Designing a minibinder against a RelE/ParE family toxin

The target is a RelE/ParE family toxin from a type II toxin-antitoxin system.

Target sequence: MAYYVEWSPRARQVLRSMEKDLAERIASKVMDIQFAPYHFVEKLIGENAWRMRVGDYRVILDINEPEKKIEVLELGHRKNIYKK

Starting binder, 94 residues: MDEKLLKKAKKKLAKISDVYHAILDLEDNVGIDDYDDDIDKITRDLGRFYMPIEVAKENNIPIDEKKLKKQIEKLFKRAKKLLKIFEEIEEEEQ

The predicted pose of the binder on its target:
């Protein structure tokens, strides 16, 4: 069963502000991994979150196993997302 | 689908996932985007092969096991070829 994907308001705002082709690429990759997210993502050390890479961009995910839900928390360029 | 064959398929897919992560590491190092479409296609195909394995027991879907094995092996070869391309690019940039 596929994980249900939810986008935070912050993530949606960033997605709307970026170039359309890039936004579509990021959204498509989140959809592509819905059946087996852990094989495509990396656990962030010291945080309860995961990271997915798309070119120079990073997507920060929460994966809620009891609800089978992927929440996209944040996305941005790798130079920016790492500094938060 | 035979449970033993499912385990073998999952093992091979996990090896392909390892190659996928190695490709992403090398892409970060060399900083080119020429192969982004190839990477995206590997991602999509991996996701699509995981789906039948995750639902096969529950849905009793008839699966052509020989075809699935061949498709996974083709994907493995494609992923390894792309990895070699990035390895050669990194060596050239040293």
């Amino acid at each position: 069963m596929a994980y249900y994907v939810e986008w935070s308001p912050r993530a949606r705002q960033v997605l709307r502000s970026m170039e359309k082709d890039l936004a579509e690429r990021i959204a498509s990759k989140v959809m592509d991994i819905q059946f087996a997210p852990y094989h495509f993502v990396e656990k962030l050390i010291g945080e309860n979150a995961w990271r997915m890479r798309v070119g120079d961009y990073r997507v920060i995910l929460d994966i809620n196993e009891p609800e089978k839900k992927i929440e996209v928390l944040e996305l941005g360029h790798r130079k920016n997302i790492y500094k938060k | 689908m035979d449970e033993k064959l499912l385990k073998k398929a999952k093992k091979k897919l996990a090896k392909i996932s390892d190659v996928y992560h190695a490709i992403l590491d090398l892409e970060d190092n060399v900083g080119i985007d020429d192969y982004d479409d190839d990477i995206d296609k590997i991602t999509r195909d991996l996701g699509r092969f995981y789906m039948p394995i995750e639902v096969a027991k529950e849905n009793n879907i008839p699966i052509d096991e020989k075809k699935l094995k061949k498709q996974i092996e083709k994907l493995f070869k494609r992923a390894k070829k792309l990895l070699k391309i990035f390895e050669e690019i990194e060596e050239e940039e040293q």

The site on the target combines an aromatic patch (F35, H39, F40), a cluster of arginines (R53, R58, R78) and a helix carrying R25, K29 and D32. The binder meets it with its first two helices. Each variant is compared with its parent, the best design up to that point. All structures and binding effects here are computed, not measured, and may be mistaken.

With E27D/T43D/E54V, the predicted affinity for the target falls sharply. In the parent, binder T43 rests against target K29 and F40, while E27 and E54 only graze the target. The variant cannot be placed reliably. A charge beside the F40 ring may be costly, but the swaps cannot be separated.

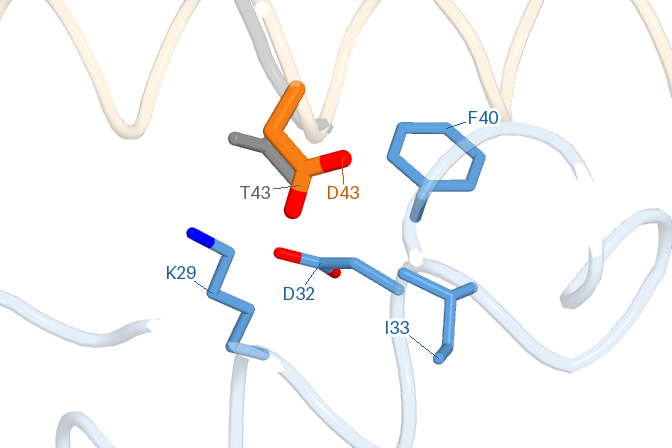
T43D, laid onto the parent's pose near target K29, D32, I33 and F40, with the old side chain gray, the new one orange and target residues blue. In every panel, a dashed line is a polar contact in that particular model; the text counts only contacts that most of the models share.

In the R44K variant, the binder's modelled hold is stronger. On the binder's second helix, R44 lay against target D32; lysine keeps that contact and adds a salt bridge. The shorter side chain probably positions its charge better. This variant becomes the parent.

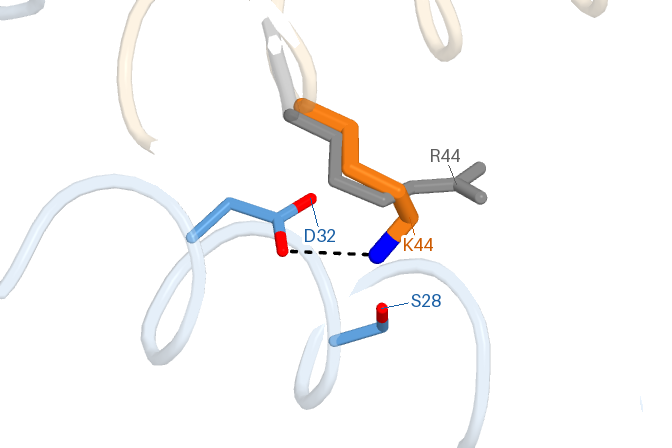
R44K with target S28 and D32.

Under L24F/L46V/E58V, predicted binding is badly impaired. Binder L24 had leaned on target R53, and L46 on F40, while E58 bonded to the target's M1 backbone and paired with K68. No dependable pose remains, and any of these swaps could be responsible.

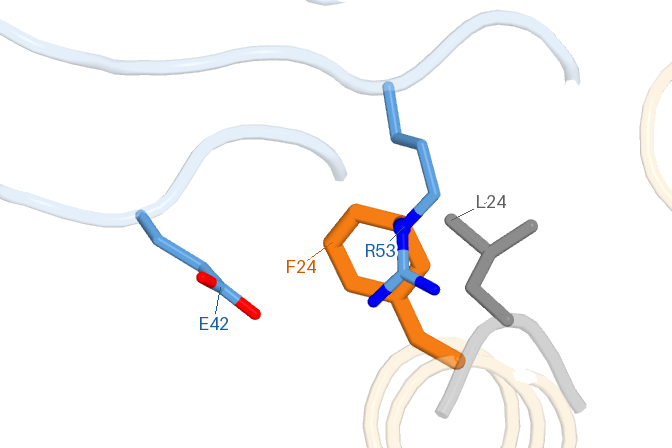
L24F with target E42 and R53.

D36E/D40R/E58Q makes the binder far less sticky in the prediction, leaving its placement uncertain. Binder D36 and D40 both formed salt bridges with target R25. An arginine at 40 would plausibly repel R25, though lengthening D36 and neutralizing E58 may also contribute.

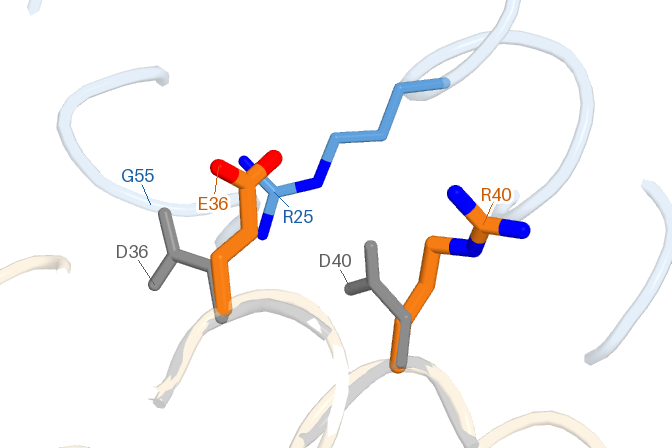
D36E/D40R, laid onto the parent's pose, with target R25 and G55.

M51S is likely to be very detrimental to binding. Binder position 51, on the second helix, touches target F35 before and after the swap, so the contacts alone do not explain the loss. Small, polar serine presumably covers much less of the ring than methionine.

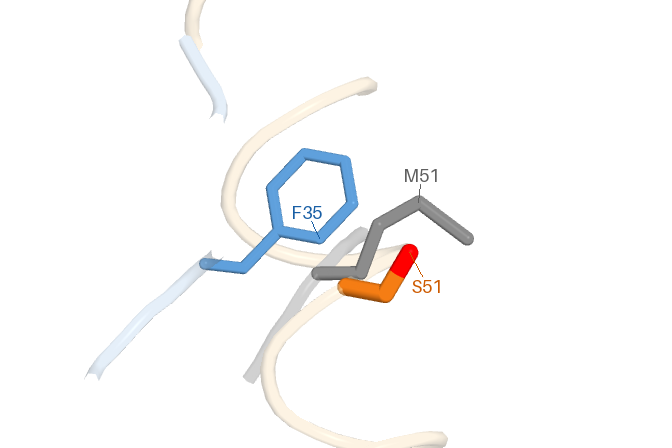
M51S with target F35.

With L24D/T43A, computed affinity drops steeply and no clear pose emerges. The binder gives up the leucine that lay along target R53 and trims the threonine that met K29 and F40. An acid near arginine looks attractive, but here it may not repay the lost packing.

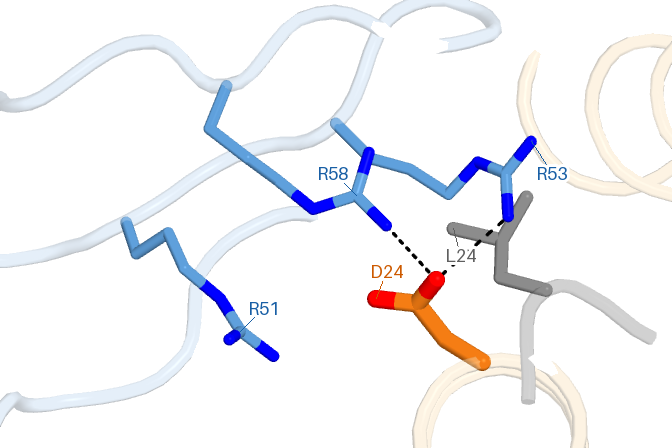
L24D with target R51, R53 and R58.

In the H21I variant, the predicted hold is much weaker. On the binder's first helix, H21 hydrogen-bonded to the backbone of target H39 and nestled against F40 and V41. Isoleucine cannot make that bond and only brushes H39, F40, E42 and R53. The spot seems to need a flat side chain with a polar edge.

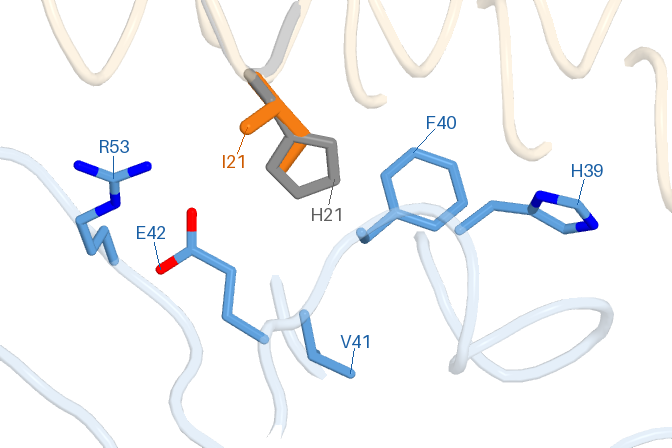
H21I with target H39, F40, V41, E42 and R53.

Under H21R/L24V, modelled binding is severely impaired, with no trustworthy pose. Arginine can donate hydrogen bonds but differs from binder H21 in reach and shape, and valine offers target R53 less surface than leucine. Either could account for the result.

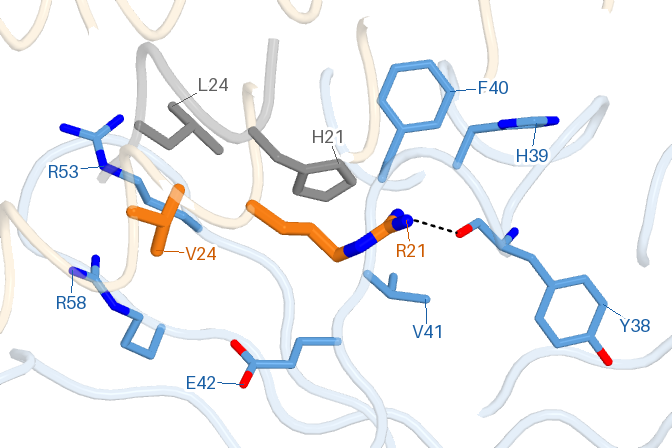
H21R/L24V with target H39, F40, V41, R53 and R58.

M51K leaves the binder about as sticky as its parent in the prediction, and the swap is not kept. Lysine lies against target F35 as methionine did. Set beside the serine result, this suggests that a long carbon chain matters more than an uncharged tip.

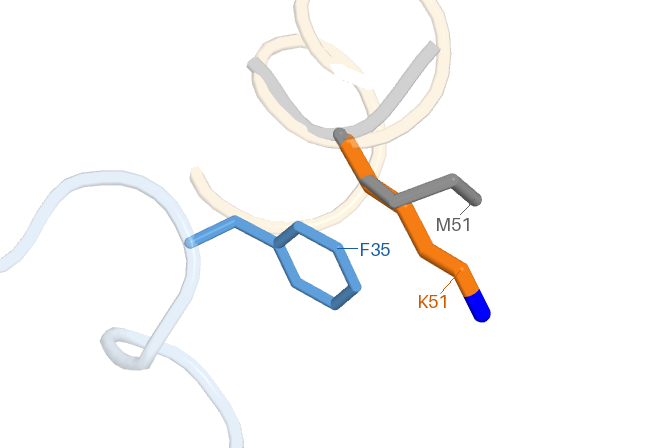
M51K with target F35.

H21D/G47L/E54Q is expected to harm binding greatly, and the binder finds no settled position. It loses H21 and the ring's contacts with target H39, F40 and V41. Leucine may also crowd the spot where binder G47 skimmed target D32 and F40. E54 was peripheral, but no swap is isolated here.

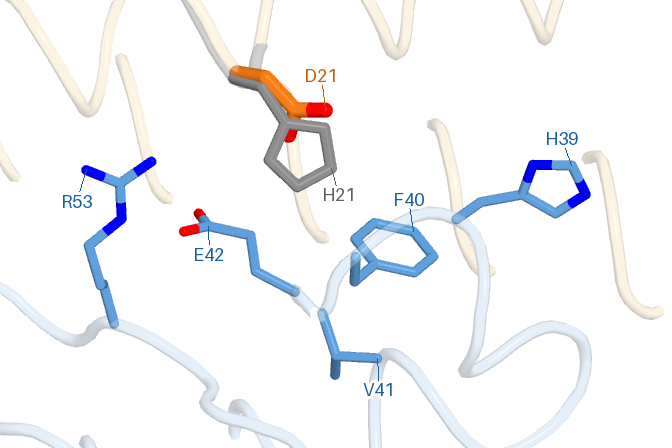
H21D, laid onto the parent's pose, with target H39, F40, V41, E42 and R53.

With L24A, predicted affinity falls a long way and the pose becomes unreliable. This single swap shows that the binder's leucine matters in itself. Alanine is probably too short to support the side chain of target R53.

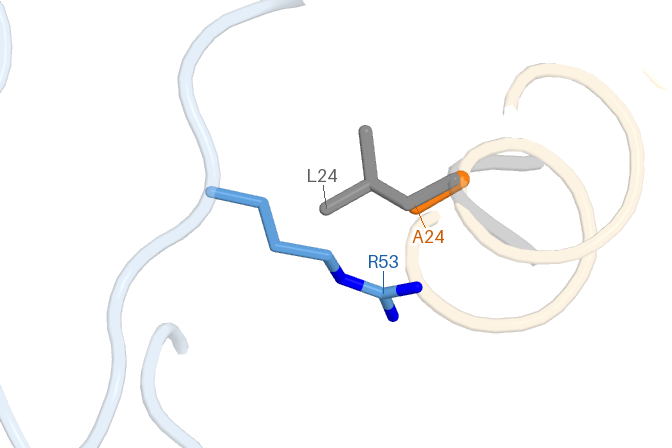
L24A, laid onto the parent's pose, with target R53.

In the D28W variant, the computed hold is far weaker. Binder D28, on the first helix, formed salt bridges with target R53, R58 and R78, and its backbone bonded to R78. Tryptophan yields no convincing complex, presumably because it removes the charge and adds bulk among the arginines.

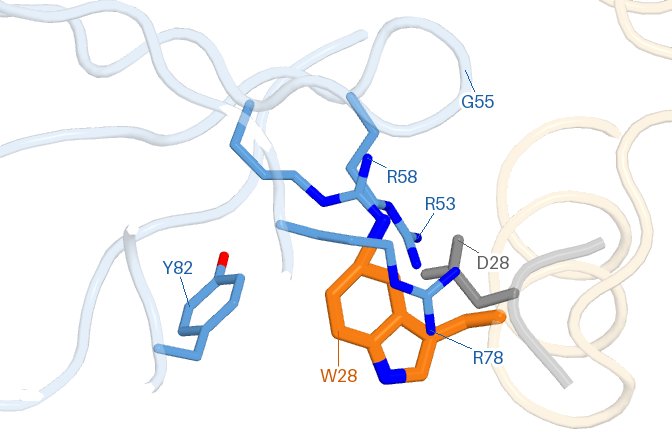
D28W with target R53, G55, R58, R78 and Y82.

Under L24F alone, predicted binding is heavily impaired, again without a reliable pose. This swap could therefore suffice to explain the L24F/L46V/E58V result. Since both alanine and phenylalanine fare poorly, the space beside target R53 appears to select for leucine's size and shape.

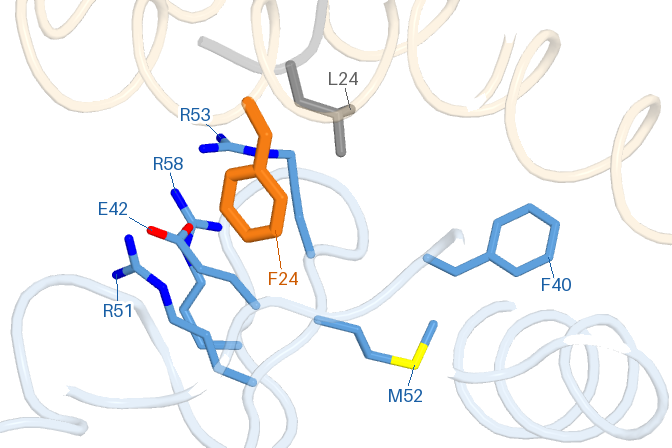
L24F with target F40, E42, R51, R53 and R58.

S17I/L46A renders the binder stickier in the model. On the first helix, binder S17 hardly reached target H39, whereas isoleucine sits against both H39 and F40. Alanine at binder 46 still touches F40. The binder loses Y50's hydrogen bond to target H39 and E58's packing against M1. Added nonpolar cover over the rings may outweigh those losses, though neither swap is tested alone. Both pass into the new parent.

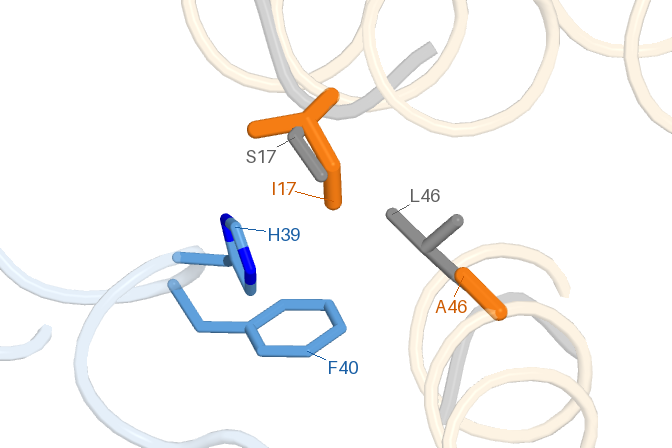
S17I/L46A with target H39 and F40.

I16V/D33Y/D36Q is likely to benefit binding. Binder D33, in the loop between the first two helices, had no lasting target contact; tyrosine now rests on target G55 and D56. Binder Q36 stays against target R25 but trades its salt bridge for a hydrogen bond to the G55 backbone, while binder D37 takes up a salt bridge with R25. Position 16 makes no steady target contact either way.

Elsewhere, binder E58 gains packing and a hydrogen bond at target M1, and D28 loses its backbone bond to target R78. Engaging the G55 loop while keeping R25 paired plausibly explains the gain, but the credit belongs to the set. All three swaps are carried forward.

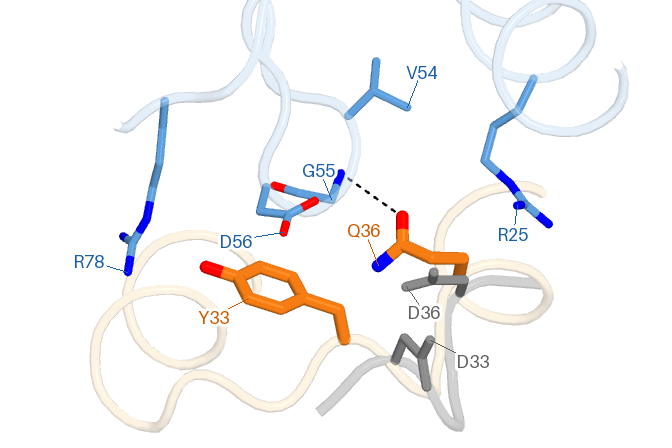
D33Y/D36Q with target R25, V54, G55, D56 and R78.

With M51K on this newer parent, predicted affinity stays about where it was. Lysine again takes over the contact with target F35, consistent with chain length being what counts. The parent keeps methionine.

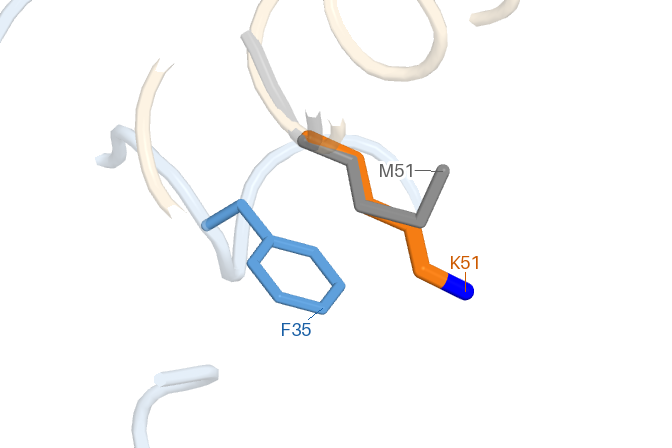
M51K with target F35.

In the E27N/D28S variant, the modelled hold is much weaker and no credible pose forms. Binder E27 merely grazed target G55, but D28 paired with R53, R58 and R78. Serine removes that charge without adding bulk, which hints that the acid itself matters, although E27N may contribute.

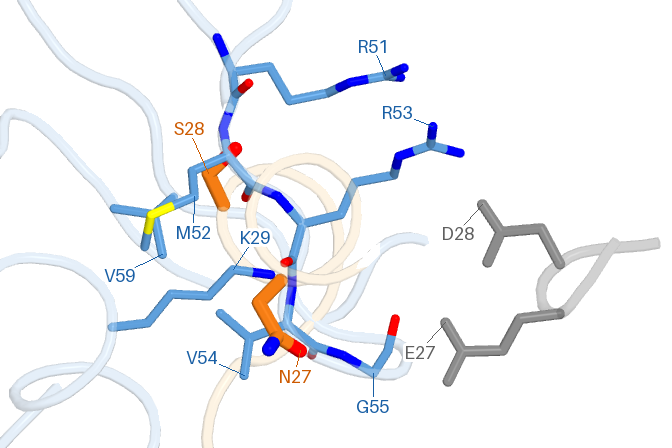
E27N/D28S, laid onto the parent's pose, with target K29, R51, R53 and G55.

Under A9M/M51K, predicted binding is essentially preserved. Binder position 9, on the first helix, has no steady target contact with either side chain, and K51 still meets target F35. The backbone of binder Q36 gains a hydrogen bond to target R25, with no evident benefit. Neither swap is kept.

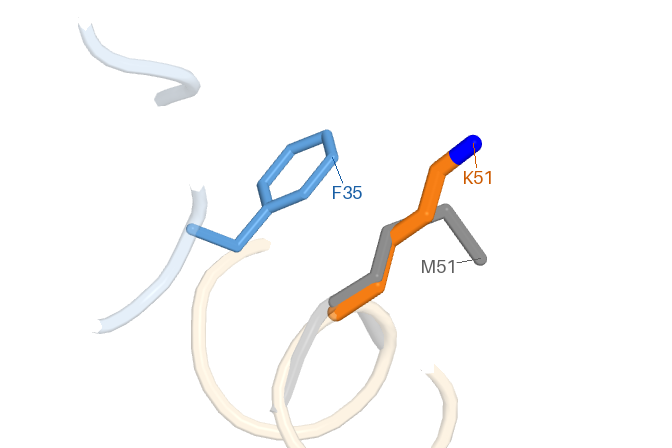
M51K with target F35.

The best design overall carries I16V/S17I/D33Y/D36Q/R44K/L46A. Its predicted binding is far better than that of the start, and its interface is modelled with confidence.

Final binder: MDEKLLKKAKKKLAKVIDVYHAILDLEDNVGIYDYQDDIDKITKDAGRFYMPIEVAKENNIPIDEKKLKKQIEKLFKRAKKLLKIFEEIEEEEQ

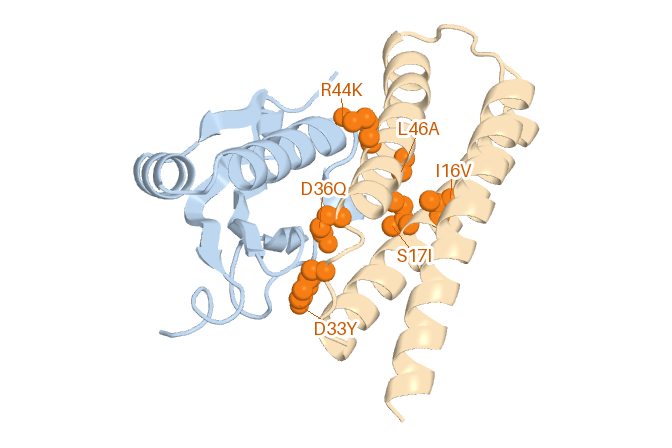
The final complex, with the target pale blue, the binder pale orange and side chains that differ from the start as orange spheres.

The predictions favor a binder that keeps a closely fitted first helix: histidine at 21 for the backbone of target H39, leucine at 24 against R53, and aspartate at 28 among R53, R58 and R78. Every variant altering one of these positions is predicted to bind far worse. Over the target's H39 and F40, the favored design supplies nonpolar and aromatic surface from binder I17, Y20, T43, A46 and Y50. Target F35 appears to want a long side chain at binder 51, either methionine or lysine.

Around that core, the predictions favor lysine at binder 44 for target D32, acids at 37 and 40 for R25, and Y33 together with Q36 for the G55 loop, though that pair is tested only as part of a set. They argue against shrinking or enlarging binder L24, replacing H21 with an aliphatic residue, trading the charge at 28 for bulk, or putting serine at 51. A positive charge facing target R25 or an acid at binder 43 also looks risky, on the weaker evidence of combined swaps.